# Design review: a minibinder against a streptococcal DUF4176 protein

The starting design is a 64-residue helical minibinder modelled against a DUF4176 domain-containing protein from Streptococcus. Its third helix lies across a surface made mostly of loops, with the second helix adding support. The structures and binding outcomes described here all come from computation, and none has been measured.

Target sequence: MNEISDLYQNSLLQLGVDEGERAILEQVGQSLISQGDAFRRLQLAIVKKESFYSYNSLLGTSVTMKFDWEQERVTLAYLGSELVLSMKDFRIWLSCTDLLLAPILPLGSLVELDRELLPEGLVSEMEKAKVPFMAMIMGRRLLSEPDDREYIDYLVSIYPYGMRLDVEPLFIPSYLISHVIQEGYSDTLDQSYVDQQYRKDYFRHRVFSVTHSIEGEDR

Starting design: MKIPKEEVERLVAEAMRRFNSGEATADEAVATLKFLRNHAEDHALRPIIFIHMHQVRYKDAMRQ

Here is the predicted structure of the unmutated complex.
Amino acid sequence: MNEISDLYQNSLLQLGVDEGERAILEQVGQSLISQGDAFRRLQLAIVKKESFYSYNSLLGTSVTMKFDWEQERVTLAYLGSELVLSMKDFRIWLSCTDLLLAPILPLGSLVELDRELLPEGLVSEMEKAKVPFMAMIMGRRLLSEPDDREYIDYLVSIYPYGMRLDVEPLFIPSYLISHVIQEGYSDTLDQSYVDQQYRKDYFRHRVFSVTHSIEGEDR
Amino acid sequence: MKIPKEEVERLVAEAMRRFNSGEATADEAVATLKFLRNHAEDHALRPIIFIHMHQVRYKDAMRQ
């Protein structure tokens, strides 16, 4: 048990659900992050506005989510229980899950980008230049201004170009990464920096991933 | 009151064009992009719009 886990449990108190439902959301949130690419596939299902999403937990138990985009509700089924969330609460839950629990790649990690999610112009340029759809992580959880309440997951440079002045860097959400080719260097200094700056400090200041954030929507 | 996906995409492209040409300042471009973010019908556009905000701030800083 650590401080991050306590923060995550406390973050669920803001949702309009009871104690039993919070326990389900905590278990599912931990499971989503730990099960292969389950979280990425969920993010893609949401982006594509699919009506149904499911995965199997380590115990072989199915977790399902039915999305009603018109009524703005999500029905989550797990362990014979069913809970209904507003889309707002669902996004808050995903925001906290992503912020506090999702892995953050080390600087210098080499990744493959999902070409189907890249702009056609960029894909065309890369194919013409015969460069692979690979990138290096150069920055993590970036704000556009010091007082922003949202972050983008990564700043990347296209392999093998790197950070050249004549090549613009690319800002990407994490779901654009199809897989990790090689993880960069990481030690206890990196782990402490991630935990303190990108999880705890952001949570305290209510800064969440732009992928899930509802910042400004009520206006 | 929400702006459809295709109209948001058109307005984002116009905001970026005006910024790149010098017709709009970085602050004006970011303000327009924030308005579009807040009123986009398709929530999936938020990361895309935010990426443009980053690009505006990055390019503005490089000009400084």
């Amino acid at each position: 048990m650590n401080e991050i886990s306590d923060l995550y449990q406390n973050s669920l108190l803001q949702l309009g659900v009871d104690e039993g439902e919070r326990a389900i959301l905590e278990q599912v949130g931990q499971s989503l992050i730990s099960q292969g690419d389950a979280f990425r596939r969920l993010q893609l299902a949401i982006v594509k506005k699919e009506s149904f999403y499911s995965y199997n937990s380590l115990l072989g138990t199915s977790v399902t989510m039915k999305f009603d985009w018109e009524q703005e509700r999500v029905t989550l089924a797990y362990l014979g229980s069913e809970l209904v969330l507003s889309m707002k609460d669902f996004r808050i839950w995903l925001s906290c899950t992503d912020l506090l629990l999702a892995p953050i790649l080390p600087l210098g990690s080499l990744v493959e980008l999902d070409r189907e999610l890249l702009p056609e112009g960029l894909v065309s340029e890369m194919e013409k230049a015969k460069v692979p759809f690979m990138a290096m992580i150069m920055g993590r959880r970036l704000l556009s201004e010091p007082d922003d309440r949202e972050y983008i997951d990564y700043l990347v440079s296209i392999y093998p170009y790197g950070m050249r002045l004549d090549v613009e860097p690319l800002f990407i959400p994490s779901y654009l990464i199809s897989h990790v080719i090689q993880e960069g260097y990481s030690d206890t200094l990196d782990q402490s920096y991630v935990d303190q700056q990108y999880r705890k400090d952001y949570f305290r200041h209510r800064v969440f991933s732009v992928t899930h954030s509802i910042e400004g929507e009520d206006r | 009151m929400k702006i459809p996906k295709e109209e948001v995409e058109r307005l984002v492209a116009e905001a970026m064009r005006r910024f790149n040409s010098g017709e709009a300042t970085a602050d004006e471009a970011v303000a327009t992009l924030k308005f579009l973010r807040n009123h986009a019908e398709d929530h999936a556009l938020r990361p895309i719009i935010f990426i443009h905000m980053h690009q505006v701030r990055y390019k503005d800083a490089m000009r400084q």

At the centre, binder Pro47, Phe50, Ile51 and His54 cover a largely nonpolar patch that includes target Leu142, Ile152, Phe171 and Val210. Around it, binder Lys34, Arg37, Arg46, Arg57 and Lys59 pair with target glutamates. Each variant is built on the template, meaning the best design so far, and compared with it. All swaps are in the binder.

## 1. p.Lys59Gly

Binder Lys59, late in helix 3, forms a salt bridge with target Glu168. Swapping it for glycine is predicted to be very harmful. The variant cannot be placed reliably on the target. Losing the charge pair may contribute, as may glycine's tendency to loosen a helix.

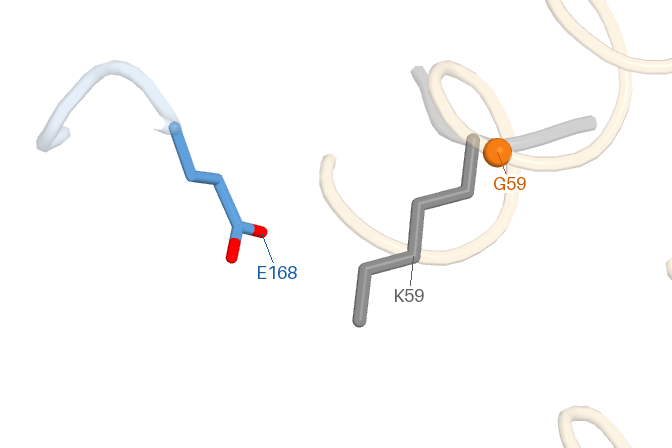
The p.Lys59Gly swap beside target Glu168, with the old side chain in gray, the new residue in orange and the target in blue. Here and below, any dashes link polar atoms that lie close in one sampled model; a bond that most other predictions lack is treated as absent in the text.

## 2. p.Pro47Val/p.Phe50Lys

Binder Pro47 rests on target Val210, which binder Phe50 also touches, along with target Ser144, Glu150, Tyr151 and Ile152. The pair is predicted to leave binding about the same, and the template is kept. In a shifted pose, both new residues still meet Val210, and the lysine forms a salt bridge with target Asp148. That charge pair may offset the lost aromatic packing.

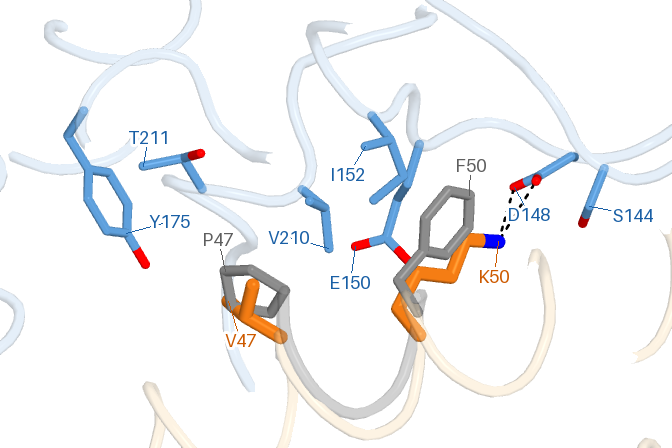
The p.Pro47Val/p.Phe50Lys swaps with target Asp148, Glu150, Ile152 and Val210.

## 3. p.Phe50Tyr/p.His54Lys

This variant changes binder Phe50, on the patch around target Ile152, and binder His54, which lies against target Leu142, Leu143, Ser144 and Phe171. Together the swaps are predicted to impair binding severely. The binder adopts another pose, where the tyrosine only grazes target Val210 and the lysine hardly reaches Phe171. Central packing appears disrupted, though either swap could be responsible.

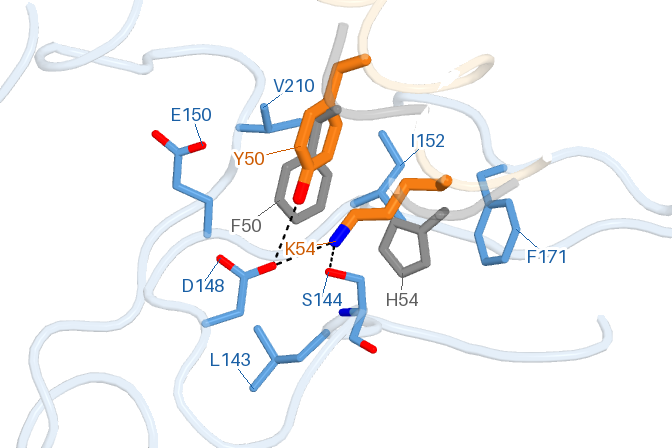
The p.Phe50Tyr/p.His54Lys swaps among target Leu143, Ile152, Phe171 and Val210.

## 4. p.Asp42Phe

Binder Asp42 sits in the loop before helix 3, just within reach of target Lys49. Phenylalanine here is predicted to be strongly harmful. No dependable pose emerges, so any reason is tentative, but a neutral ring would forfeit the attraction to that lysine.

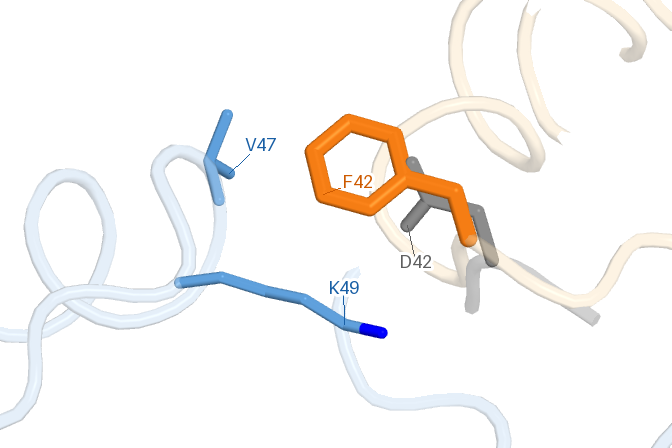
The p.Asp42Phe swap near target Val47 and Lys49.

## 5. p.Ala44Ser/p.Tyr58Lys

Toward opposite ends of helix 3, binder Ala44 touches target Val47 and binder Tyr58 leans on target Pro169. The combined change is predicted to impair binding greatly, and the binder's position becomes uncertain. Both swaps bring more polar groups to nonpolar partners, a plausible cost that cannot be divided between them.

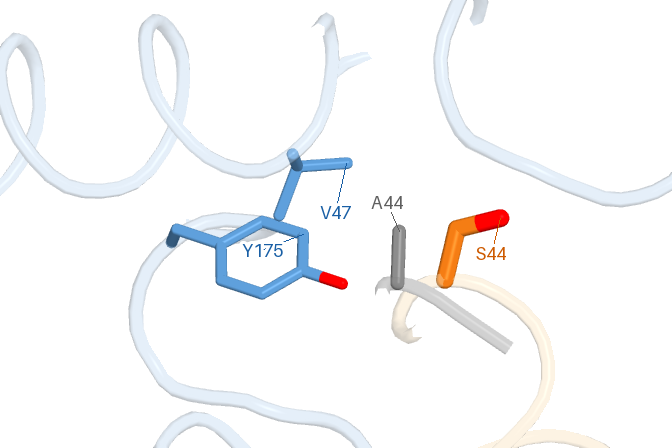
The p.Ala44Ser swap with target Val47 and Tyr175.

## 6. p.Asp42Tyr

Binder Asp42, in marginal contact with target Lys49, now becomes tyrosine. The swap is predicted to be very harmful, with no trustworthy placement of the binder. Both aromatic replacements fare poorly, suggesting that this loop needs its acid, dislikes bulk, or both.

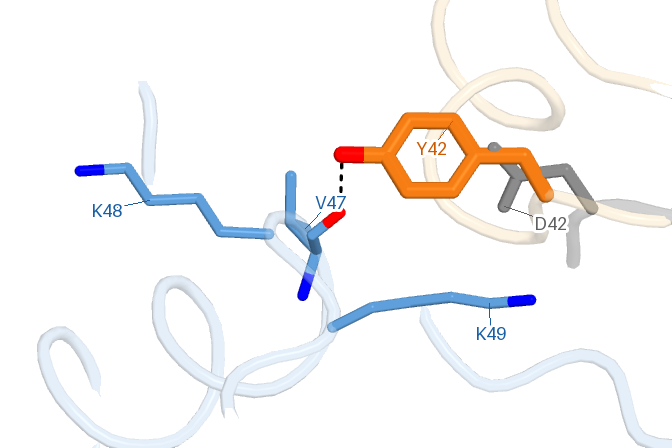
The p.Asp42Tyr swap beside target Val47, Lys48 and Lys49.

## 7. p.Ile51Ala

Binder Ile51, midway along helix 3, presses against target Ile152 and Phe171. Trimming it to alanine is predicted to improve binding greatly, and this variant becomes the template.

The alanine keeps the Phe171 contact. Binder Pro47 now reaches target Pro173, while binder Gln55 meets Phe171 and hydrogen-bonds to the backbone of target Pro169. The branched isoleucine probably holds the helix off the surface, whereas small, helix-friendly alanine lets its neighbours settle in.

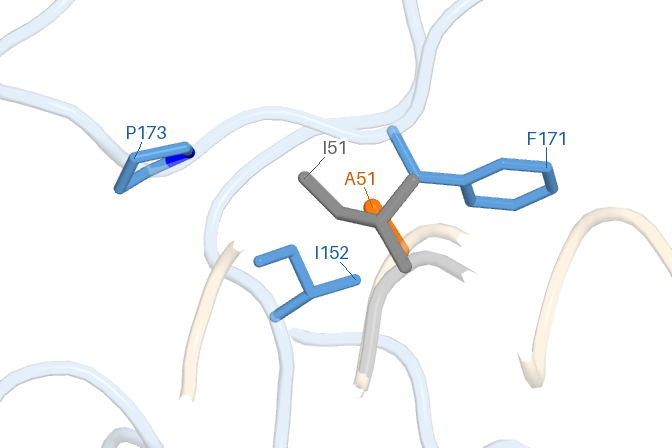
The p.Ile51Ala swap facing target Ile152, Phe171 and Pro173.

## 8. p.Ile48Phe/p.Phe50Lys

Binder Ile48 has no consistent target partner, while binder Phe50 now touches target Asp148, Glu150, Tyr151, Ile152 and Val210. The two swaps are predicted to be helpful, and both join Ala51 in the template.

The lysine forms a salt bridge with Asp148, hydrogen-bonds to the Glu150 backbone and retains packing against Glu150 and Val210. Its hydrocarbon stem and charged tip seem suited to this border between nonpolar and acidic surface. Binder Phe48 makes no lasting target contact but might act within the binder. Since Lys50 also appears in the neutral variant 2, it cannot take sole credit.

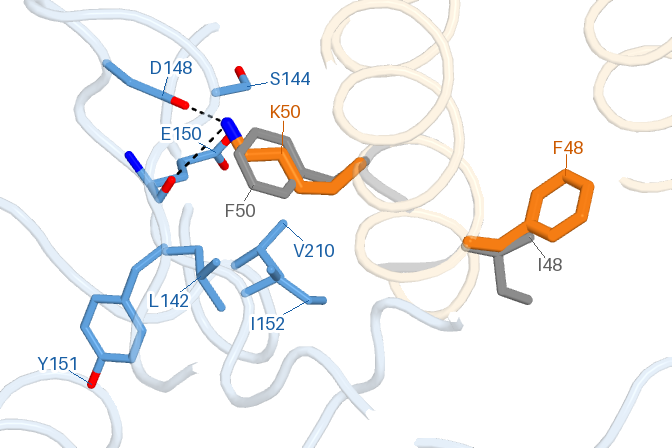
The p.Ile48Phe/p.Phe50Lys swaps with target Asp148, Glu150, Ile152 and Val210.

## 9. p.His43Glu/p.Lys59His

Binder His43 lies against target Arg91 and His212, hydrogen-bonding to Arg91 and the target's Ser213 backbone. Binder Lys59 pairs with target Glu168. Replacing both is predicted to be highly harmful.

The glutamate gains salt bridges to target Lys49 and Arg91 but leaves His212 and Ser213, and the new histidine holds Glu168 by a hydrogen bond. The added charge pairs apparently cannot repay the lost loop contacts and lysine salt bridge.

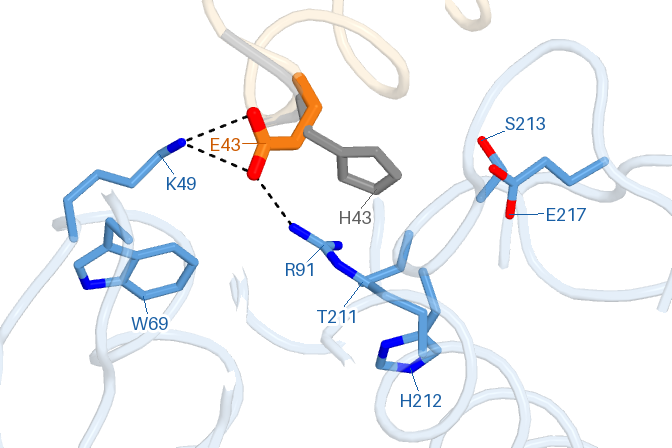
The p.His43Glu swap among target Lys49, Arg91, His212 and Ser213.

## 10. p.Lys34Gly/p.Arg46Trp

Binder Lys34 pairs with target Glu145, and binder Arg46 engages target Glu150 and the backbone of target Glu215. This variant is predicted to impair binding sharply. The glycine has no stable contact, and the tryptophan lies along target residues 213 to 215. Its packing is probably a poor substitute for the salt bridges, and glycine may also weaken helix 2.

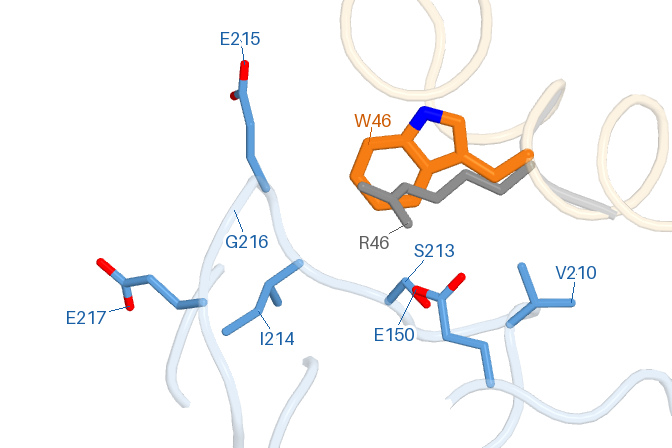
The p.Arg46Trp swap with target Glu150, Ser213, Ile214 and Glu215.

## 11. p.Arg57Met

Binder Arg57 touches target Ser144 and forms a salt bridge with target Glu145. Methionine in its place is predicted to be harmful. The Ser144 contact survives, but the bridge goes, as does the one between binder Arg37 and target Glu150. This single swap suggests that a long side chain is not enough here without the charge.

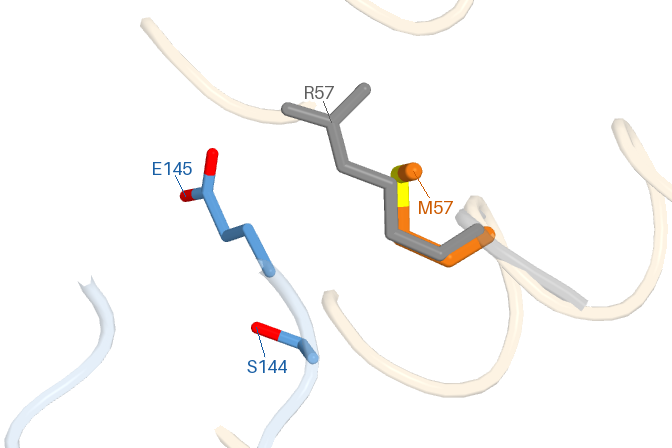
The p.Arg57Met swap beside target Ser144 and Glu145.

## 12. p.Arg46Lys/p.Met53Ala

Binder Arg46 links target Glu150 and the Glu215 backbone, whereas binder Met53 only brushes target Ser144. Changing the two is predicted to impair binding. The lysine makes only faint contacts, and the alanine makes none that persist. Arginine's reach and branched hydrogen-bonding tip may matter beyond its charge, although the loss of methionine could contribute too.

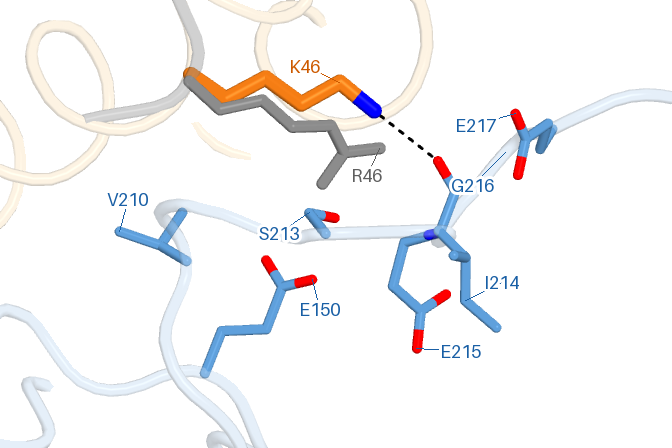
The p.Arg46Lys swap near target Glu150, Val210, Ser213 and Glu215.

## 13. p.Asp42Met

In the current template, binder Asp42 makes a salt bridge with target Lys49. A swap to methionine is predicted to be harmful. The new side chain loses that bridge and merely skims target Val47. Because a flexible replacement also does poorly, the missing negative charge is a likely common factor at this position.

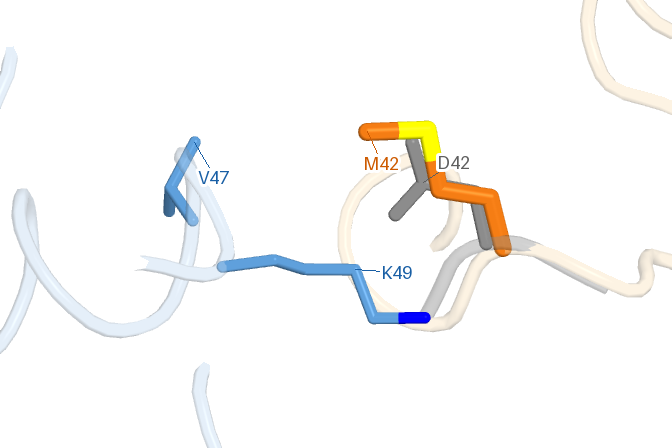
The p.Asp42Met swap with target Val47 and Lys49.

## 14. p.Asn38Asp/p.His43Pro

Binder Asn38, in helix 2, rests on target Gly216, and binder His43 engages target Arg91, His212 and Ser213. These swaps are predicted to impair binding. The aspartate scarcely meets target Glu215, and the proline touches target Ile214 instead of the histidine's partners. Proline cannot reproduce those hydrogen bonds, and the acidic target loop may repel aspartate.

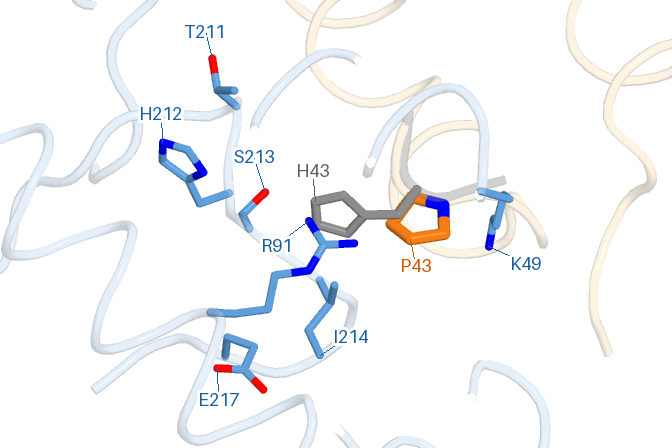
The p.His43Pro swap among target Arg91, His212, Ser213 and Ile214.

## 15. p.Asn38His/p.Met53Asn

Here binder Asn38, against target Gly216, changes along with binder Met53, at the fringe of target Ser144. The pair is predicted to be very harmful. Both new residues contact the target only lightly. Elsewhere, binder Lys34 loses its bridge to target Glu145, and binder His43 its hydrogen bond to target Arg91. The local contacts do not explain so large an effect.

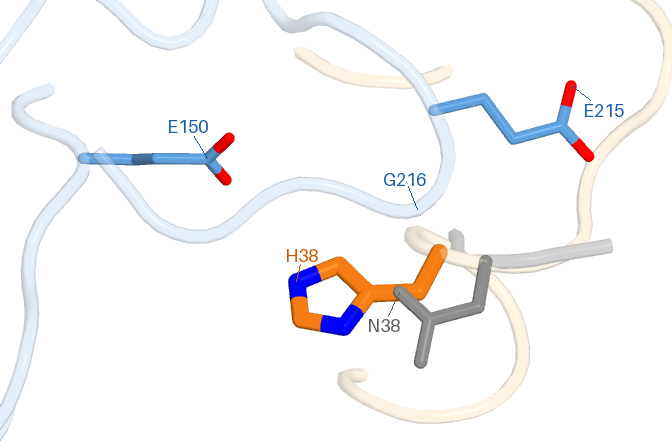
The p.Asn38His swap near target Glu150, Glu215 and Gly216.

## 16. p.Gln55Lys/p.Arg57Glu

Binder Gln55 touches target Phe171 and bonds to the target's Pro169 backbone, while binder Arg57 meets target Ser144 and Glu145. The double swap is predicted to be harmful. Packing against Phe171 and Ser144 remains, but the hydrogen bond and salt bridge disappear. Those losses, perhaps with repulsion between the new glutamate and Glu145, could account for the result.

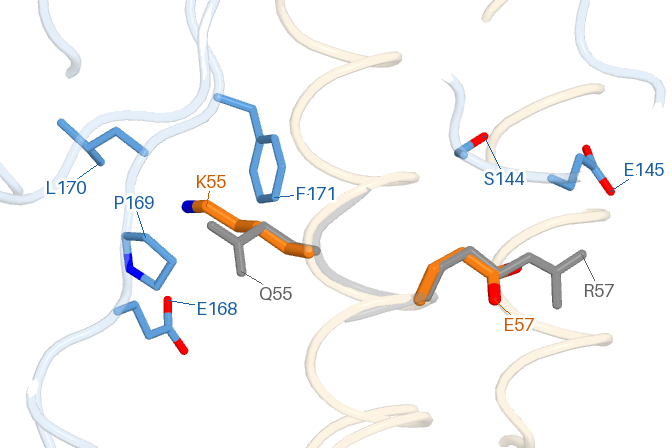
The p.Gln55Lys/p.Arg57Glu swaps with target Ser144, Glu145, Pro169 and Phe171.

## 17. p.His43Tyr

Binder His43, the partner of target Arg91, His212 and Ser213, now changes alone. Tyrosine is predicted to impair binding. It lies along target residues 213 to 215 and hydrogen-bonds to Glu215, leaving Arg91, while binder Arg46 loses its bridge to target Glu150. The larger ring probably fits the histidine's niche poorly, and its new contacts do not appear to compensate.

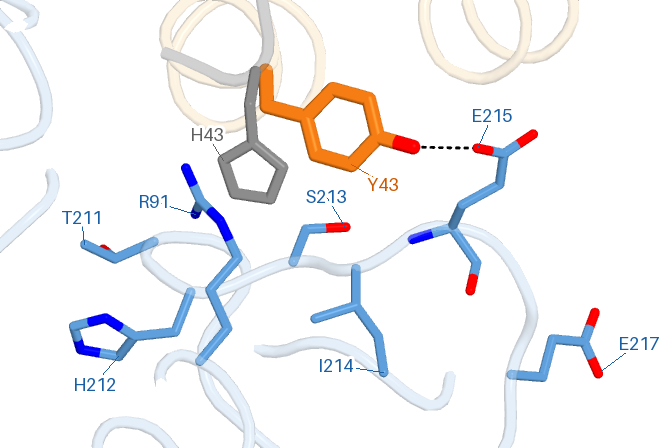
The p.His43Tyr swap among target Arg91, His212, Ser213 and Glu215.

## 18. p.Lys2Ser/p.His54Gly

Binder Lys2 has only a glancing contact with target Asp218. Binder His54 nestles among target Leu142, Leu143, Ser144, Ile152 and Phe171, hydrogen-bonding to the Leu142 backbone. This variant is predicted to impair binding severely. The serine has no regular partner, and the glycine keeps just a trace of contact with Phe171. Emptying the histidine's site is the likelier cause, though it is not tested alone.

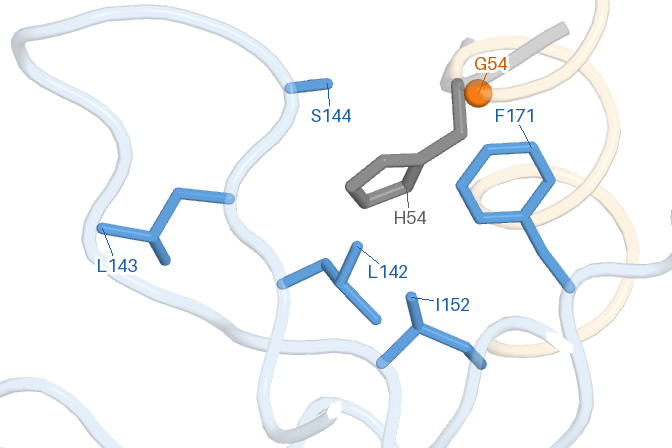
The p.His54Gly swap with target Leu142, Leu143, Ser144, Ile152 and Phe171.

## The best design

Variant 8 ranks highest, carrying p.Ile48Phe/p.Phe50Lys/p.Ile51Ala. It is predicted to bind far better than the starting design, and its interface is modelled with confidence.

Final sequence: MKIPKEEVERLVAEAMRRFNSGEATADEAVATLKFLRNHAEDHALRPFIKAHMHQVRYKDAMRQ

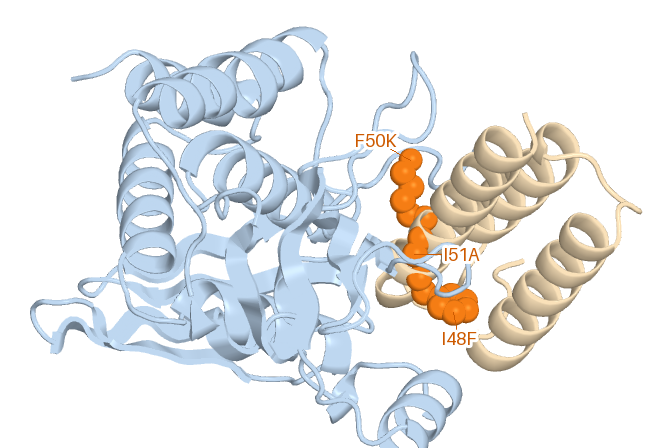
The whole final complex, with the target in pale blue, the binder in pale orange and the side chains changed from the start as orange spheres.

## What this target wants from a binder

The predictions favor a helix seated closely against target Phe171. The clearest evidence is for a small side chain, alanine, at binder position 51. Around it, the favored binder uses Pro47 for nonpolar packing, and His54 and Gln55 to combine packing with hydrogen bonds to the target backbone.

At the rim, they favor complementary charge: binder Lys34 and Arg57 for target Glu145, binder Arg37 and Arg46 for target Glu150, binder Lys50 for target Asp148, and binder Lys59 for target Glu168. Single swaps support positions 57 and 59, while the others rest on paired swaps or contacts alone. Near the start of helix 3 the target turns basic, favoring binder Asp42 opposite target Lys49 and a compact hydrogen-bonding histidine at binder position 43 beside target Arg91.

In the binder, the predictions argue against isoleucine's bulk at 51, large uncharged residues at 42, tyrosine at 43 and loss of positive charge at 57 or 59. Paired swaps also suggest avoiding replacement of Asn38, Arg46 or His54.